The target is dephospho-CoA kinase from Salisediminibacterium.

Target sequence: MIIGLTGGIGTGKSTVSKMMRGFDWVVVDADVIARQVVEPHEPAFEAIVEAFGDDIVSEETGTINREKLGRIVFDDEEKRERLNSIVHPAVREAMKAEAEEAKDYGAEVVVMDIPLLIESDLFHMVERTVLVYAPEEQQIERVMERNGLTEDEVRARLRAQLPIEEKKQRVDDVIDNSGSLEELEAEVSAYVETIHNLLA

Starting nanobody (VHH), numbered sequentially along the chain: QVQLQESGGGLVQAGGSLRLSCAASGSLSNTFEVGWYRQAPGKQREFVAISIRGRTSYAGSVKGRFTISRDNAKNTVYLQMNSLEPEDTAVYYCNVGFEWGSYWGQGTQVTVSA

Modelled complex:
Amino acid sequence: MIIGLTGGIGTGKSTVSKMMRGFDWVVVDADVIARQVVEPHEPAFEAIVEAFGDDIVSEETGTINREKLGRIVFDDEEKRERLNSIVHPAVREAMKAEAEEAKDYGAEVVVMDIPLLIESDLFHMVERTVLVYAPEEQQIERVMERNGLTEDEVRARLRAQLPIEEKKQRVDDVIDNSGSLEELEAEVSAYVETIHNLLA
Amino acid sequence: QVQLQESGGGLVQAGGSLRLSCAASGSLSNTFEVGWYRQAPGKQREFVAISIRGRTSYAGSVKGRFTISRDNAKNTVYLQMNSLEPEDTAVYYCNVGFEWGSYWGQGTQVTVSA
Repeated sequence: MIIGLTGGIGTGKSTVSKMMRGFDWVVVDADVIARQVVEPHEPAFEAIVEAFGDDIVSEETGTINREKLGRIVFDDEEKRERLNSIVHPAVREAMKAEAEEAKDYGAEVVVMDIPLLIESDLFHMVERTVLVYAPEEQQIERVMERNGLTEDEVRARLRAQLPIEEKKQRVDDVIDNSGSLEELEAEVSAYVETIHNLLA
Repeated sequence: QVQLQESGGGLVQAGGSLRLSCAASGSLSNTFEVGWYRQAPGKQREFVAISIRGRTSYAGSVKGRFTISRDNAKNTVYLQMNSLEPEDTAVYYCNVGFEWGSYWGQGTQVTVSA
């Protein structure tokens, strides 16, 4: 089973992801994959170098010089679209390949950890969705503490995403992170049991 | 090289108005995040205004007085500042971001005298 894991800023999705690994669930992290697909030996790296030339490769590290590439595509919308047409499909294919590999090695559950799953309309990549939930007030408090942002800045960033209550209506399952860490562990454990019962 | 050039800062009396401009060297897309931040002496940089995916948001201290806008045809971000107060005195920074980069201007000084 492939489960899409999502959340909102300050909901504690990364904590849930770590707990799921503790139940021998394989977690495929979209942000990690996005960095990996542009590494020097990857097809997307070769395609980027072919499209943009060797000048965007760091002589020191052999990796994409993201600052140089960013400047090139900031100034040229056509080049920006070209870059996205290389990178976005590579990320999706790498995530699918990692999920299939995990299943071939006997994983019963693979979690695709996708922060903007709903906003990016990526439901087709997964069989079931779960939201890590926290009430908006707790999202604000947690981000203020973690990132040193003011309440006003946090509220501004929340307005740029779907409200957590709307996300809750668009997913199959919810893991409630409104309580203590111990309560969250119980929520995750109960969710893991629910999914295993569905597979039985 | 990406360049963000702020202008329009200066000295103004309380109750006055200023319009800050931030000219970008490259094309501004509606998908880019654009924002204004400010830093007073001895304080941390603070959020002023942001435009993300066609939505605008403001710090509570400036809401109703300040307006962020952009003109993508001119590659320029604006901050209209009305009813200025001495507490608005700061260096104002423009920020533009997208998936492959986040860029800051060098800042423009705004000084509001009593």

All structures and binding effects described here come from computation rather than measurement.

## Variant 1: N30→D

The CDR1 mutation N30→D left predicted binding about the same, and the starting design remained the parent. Neither side chain made steady contact with the target, so the new charge had no evident partner. Elsewhere, binder Y37 lost its hydrogen bond to target R157 and binder F47 lost contact with target D152, at no apparent cost.

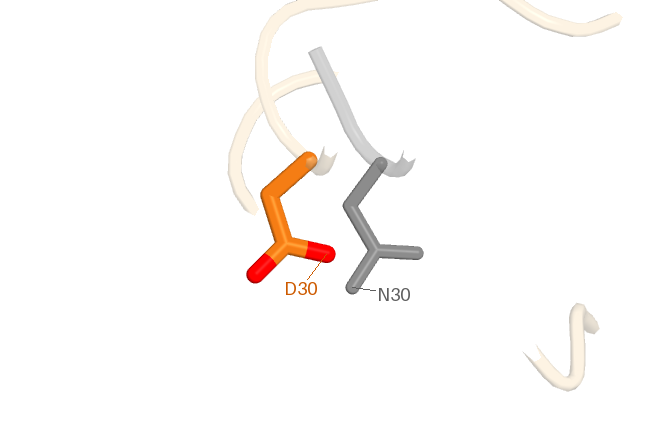
N30→D has no target residue near enough to draw; close-ups show the old side chain in gray, the new in orange and target residues in blue. These views use one predicted model apiece and draw its polar contacts as dashes; some don't hold up in repeat predictions, and the text doesn't count them.

## Variant 2: S57→L

S57→L, in CDR2, was predicted to impair binding severely. The serine had rested against target A156 and hydrogen-bonded to target R159, whereas the leucine variant could not be placed reliably. A bulky, branched side chain may not fit so close to this helix.

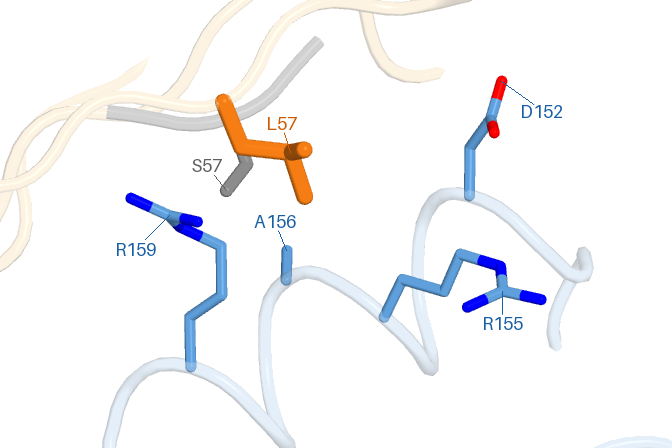
S57→L with target D152, R155, A156 and R159.

## Variant 3: W100→D

With W100→D in CDR3, predicted affinity fell steeply. The tryptophan had lain against target R66, L69, L83 and V87, a largely hydrophobic patch. No dependable binding mode emerged with aspartate, which is probably too small to cover this surface and costly to bury without water.

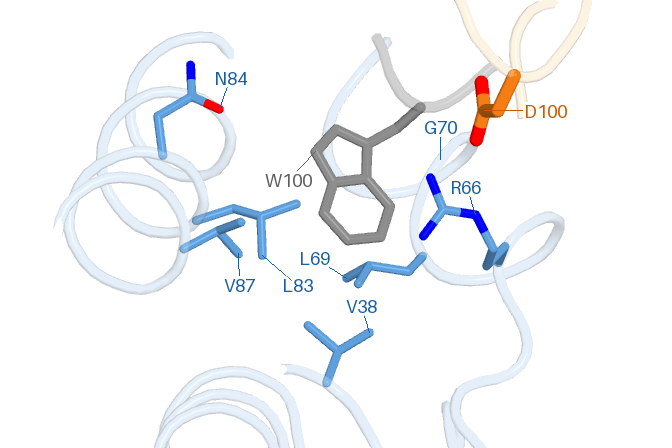
W100→D, laid onto the parent's pose, with target R66, L69, L83 and V87.

## Variant 4: W100→Y

W100→Y also came out behind in the prediction, though by less than aspartate. Its placement was uncertain too. Tyrosine keeps an aromatic ring, but the patch around target L69, L83 and V87 seems to favor the broader face of tryptophan.

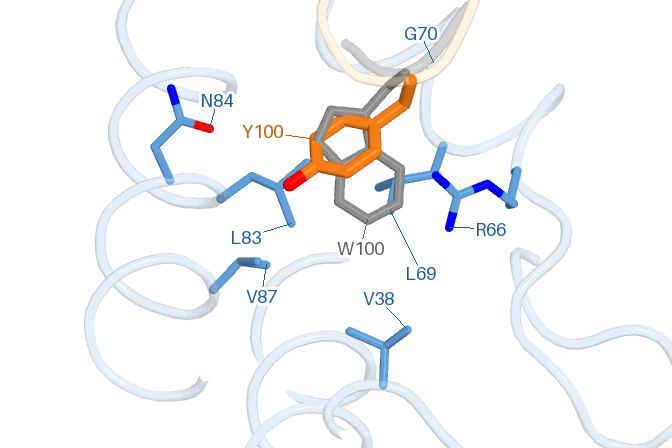
W100→Y with target R66, L69, L83 and V87.

## Variant 5: Y103→L

The CDR3 mutation Y103→L scored far below the parent in the prediction. Tyrosine had packed against target F74, and with leucine the complex no longer had a well-defined arrangement. Hydrophobicity alone appears insufficient here, perhaps because a flat ring fits against the phenylalanine better.

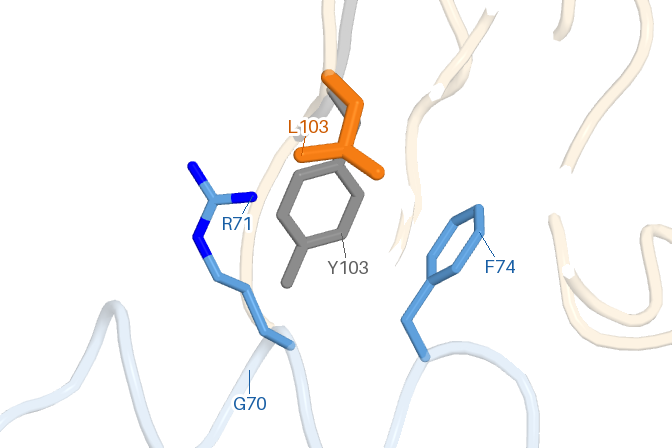
Y103→L with target G70, R71 and F74.

## Variant 6: E33→K

Reversing a CDR1 charge with E33→K was predicted to diminish binding. The glutamate had only grazed target R157, and the lysine variant gave no trustworthy pose. Charges act beyond direct contact, so the mutation may have turned attraction to that arginine into repulsion.

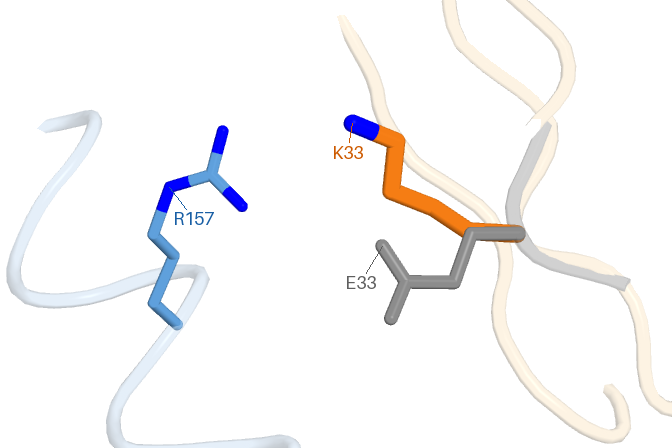
E33→K, laid onto the parent's pose, with target R157.

## Variant 7: F98→L

Predicted affinity dropped sharply with F98→L in CDR3. The phenylalanine had nestled among target G70, V73, F74 and R80, while the leucine variant found no convincing position. A smaller, nonplanar side chain probably fills this space poorly and gives up aromatic contact with target F74.

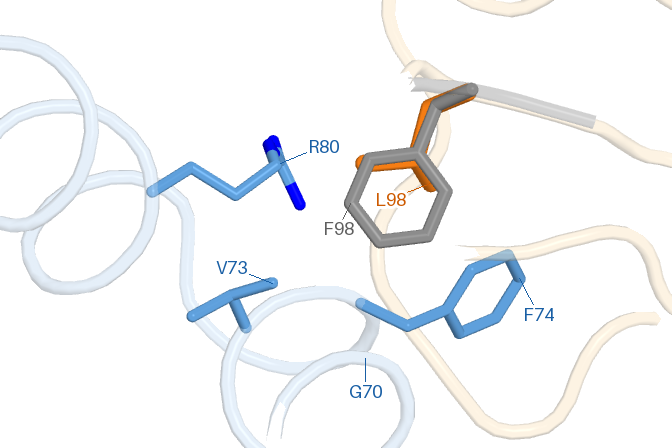
F98→L with target G70, V73, F74 and R80.

## Variant 8: S27→W

S27→W, in CDR1, came out level with the parent in the prediction. The serine had sat at the fringe of target F74, D75 and R80. Tryptophan packed against target E77 and hydrogen-bonded to it, yet brought no clear gain and was not kept. Contacts with an exposed, charged residue may only replace those it already makes with water.

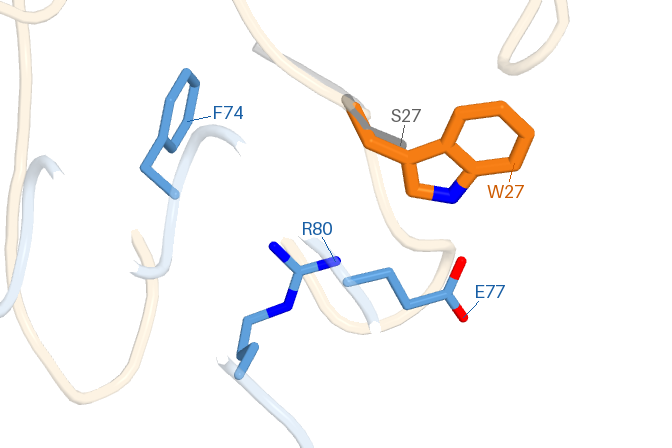
S27→W with target F74, E77 and R80.

## Variant 9: E99→S

The CDR3 mutation E99→S was predicted to weaken binding greatly. Glutamate had formed a hydrogen bond with target H88, and without it the model did not settle on a clear binding mode. Serine can form hydrogen bonds too, but it is uncharged and probably too short to reach the histidine.

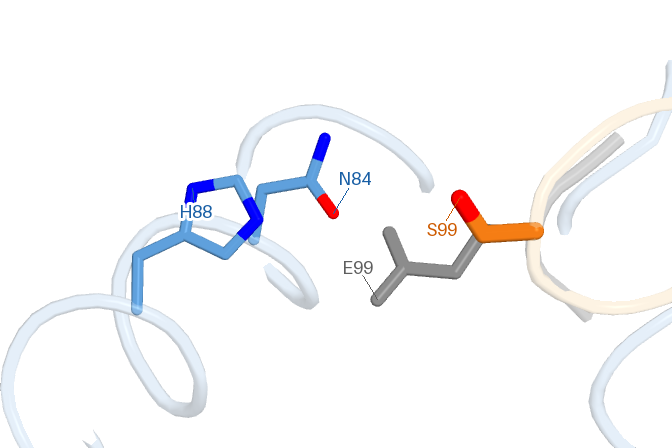
E99→S with target N84 and H88.

## Variant 10: R53→E

R53→E, in CDR2, fell behind the parent in the prediction. The arginine had hydrogen-bonded to the backbone of target A160, while the glutamate variant's position was unresolved. A carboxylate cannot donate a hydrogen bond to a backbone carbonyl, which may explain the loss. The starting design was still the parent.

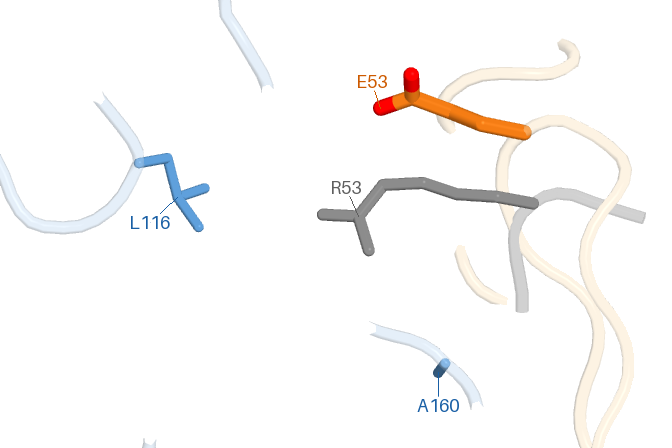
R53→E with target L116 and A160.

## Variant 11: S57→G

S57→G was predicted to improve binding, and this variant became the parent. Glycine gave up the serine's packing against target A156 and its hydrogen bond to target R159, only brushing those residues and A160. Read alongside the leucine result, this suggests that room matters more here than the hydrogen bond.

Distant contacts shifted as well. Binder S27 gained packing and a hydrogen bond with target E77, plus a backbone hydrogen bond with target R80. Binder G26 lost its backbone hydrogen bond to target D75, and binder F47 lost contact with target D152. Removing the side chain may have let the whole nanobody sit a little differently.

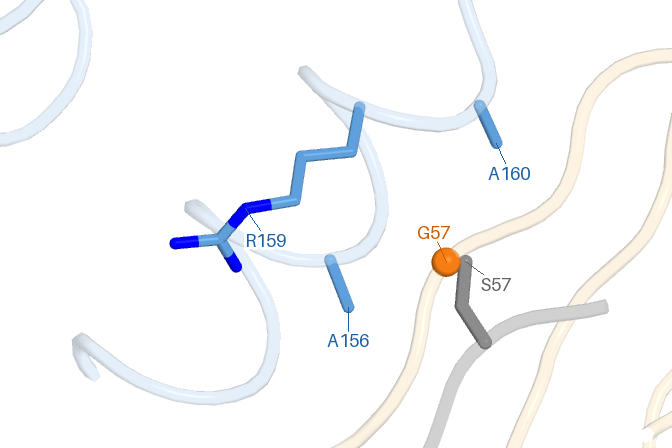
S57→G with target A156, R159 and A160.

## Variant 12: G26→Y

Added to the S57→G parent, the CDR1 mutation G26→Y lowered predicted affinity drastically. Glycine had made only glancing contact with target F74 and D75, and the tyrosine variant could not be positioned with confidence. Such faint contacts explain little. The ring may crowd the target, or the loop may need a backbone shape that glycine adopts most easily.

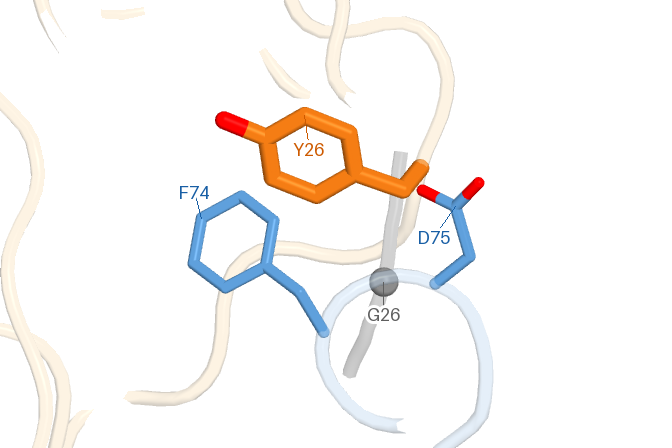
G26→Y with target F74 and D75.

## Variant 13: F32→Y

F32→Y, also in CDR1, scored below the parent in the prediction. Tyrosine preserved the phenylalanine's packing against target F74 and R80 and added hydrogen bonds to R80 and the F74 backbone. However, binder S27 lost its packing and hydrogen bond with target E77, and binder R55 lost a hydrogen bond to the backbone of target Q161. Accommodating the hydroxyl may have cost more than its new bonds returned.

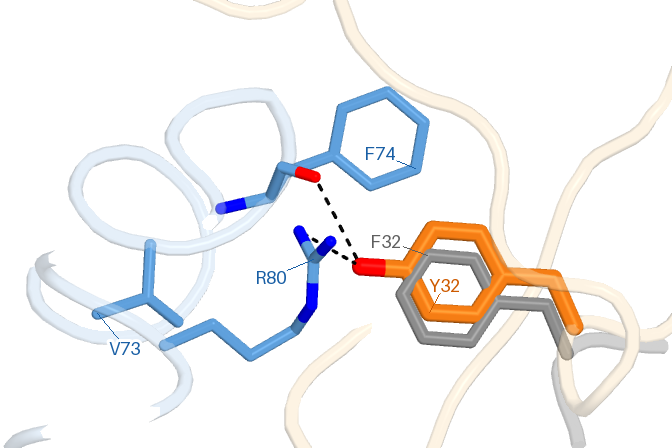
F32→Y with target V73, F74 and R80.

## Variant 14: Y103→F

Y103→F came out ahead in the prediction and was carried forward with S57→G as the new parent. In the previous parent, tyrosine had packed against target R71 and F74 and hydrogen-bonded to the backbone of target G70 and R71. Phenylalanine kept the packing without those bonds. Meanwhile, binder Q3 gained contact with target R71 and a hydrogen bond to target D75, and binder W100 gained contact with target V73.

Taken with Y103→L, this points to the aromatic ring as the useful part. Dropping the hydroxyl may have allowed a closer fit nearby.

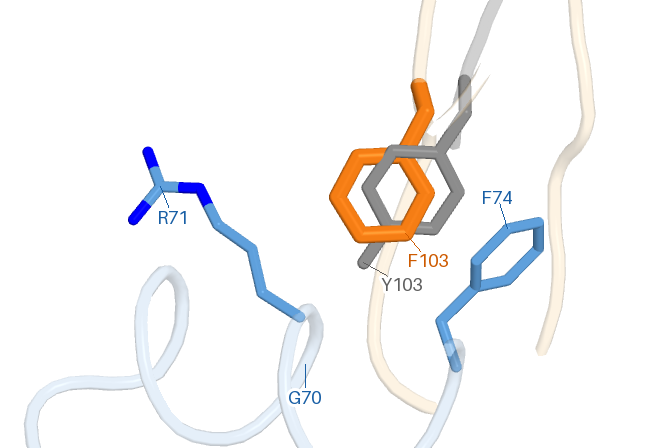
Y103→F with target G70, R71 and F74.

## Variant 15: G26→Y

G26→Y, now on the parent carrying both S57→G and Y103→F, was again predicted to impair binding heavily. Glycine still lay at the edge of target F74 and D75, and tyrosine again left the pose in doubt. The repeat suggests a constraint on space or loop shape that Y103→F did not relieve.

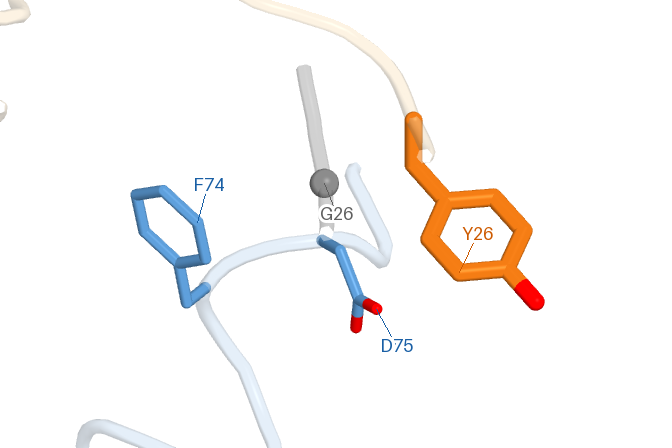
G26→Y in the doubly mutated parent, with target F74 and D75.

## Variant 16: F98→H

With F98→H, the variant came out far behind in the prediction. Phenylalanine had still occupied the space among target G70, V73, F74 and R80, and no reliable complex was modelled with histidine. Histidine is flat but smaller and polar, whereas leucine was nonpolar but not flat. Together they suggest that this site needs a ring that is both sizeable and hydrophobic.

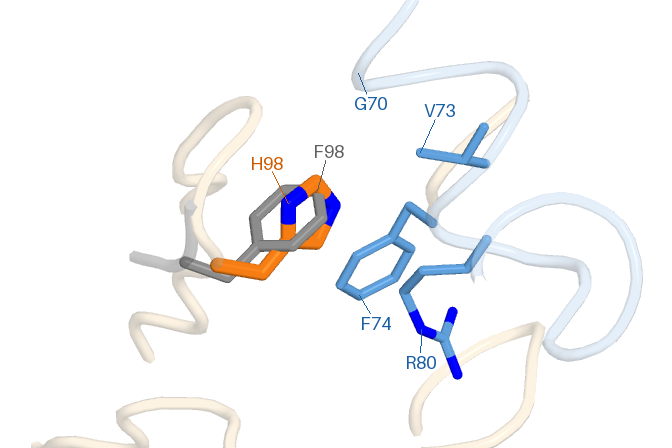
F98→H with target G70, V73, F74 and R80.

## The resulting design

The best design carried S57→G and Y103→F. It was predicted to bind far better than the starting nanobody, and its interface was modelled with confidence.

Final sequence: QVQLQESGGGLVQAGGSLRLSCAASGSLSNTFEVGWYRQAPGKQREFVAISIRGRTGYAGSVKGRFTISRDNAKNTVYLQMNSLEPEDTAVYYCNVGFEWGSFWGQGTQVTVSA

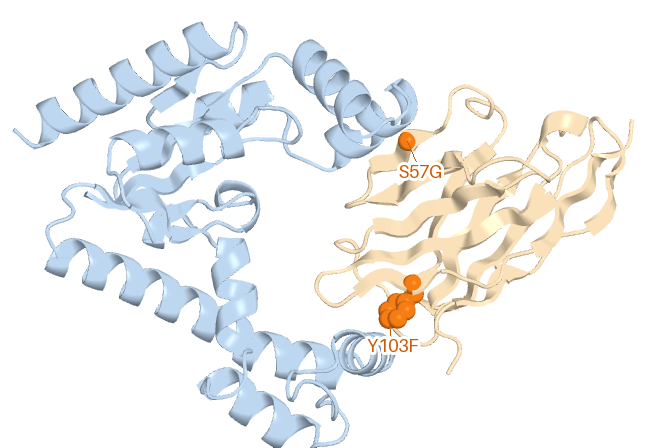
The final complex, with the target in pale blue, the binder in pale orange and the changes at positions 57 and 103 as orange spheres.

## What the target favors

The predictions favor a hydrophobic, largely aromatic surround for target F74. In the final model, binder F32, F98 and F103 packed against it, supported by Q3, L4, A24, L28 and V96. Phenylalanine was preferred to tyrosine at binder position 32, to leucine and histidine at 98, and to tyrosine and leucine at 103. Next to this cluster, binder position 100 favored tryptophan, which covered target V73, L83 and V87 and hydrogen-bonded to target N84.

Polar positions appear to need the right reach and charge. The predictions support keeping binder E99 opposite target H88 and binder E33 opposite target R157, with which it formed a salt bridge in the final model. Arginine was preferred to glutamate at binder position 53, although its bond to target A160 was not among the final contacts. Binder F47, I50 and I52 lay along the target helix running through E153, A156, R157 and A160, but were not varied.

The predictions argue against bulk at binder positions 26 and 57, where glycine did best, and against shrinking the key rings or making them more polar. Extra hydrogen bonds were a poor guide: those added at binder positions 27 and 32 brought no predicted gain, while both retained mutations removed a hydroxyl that had been bonded to the target.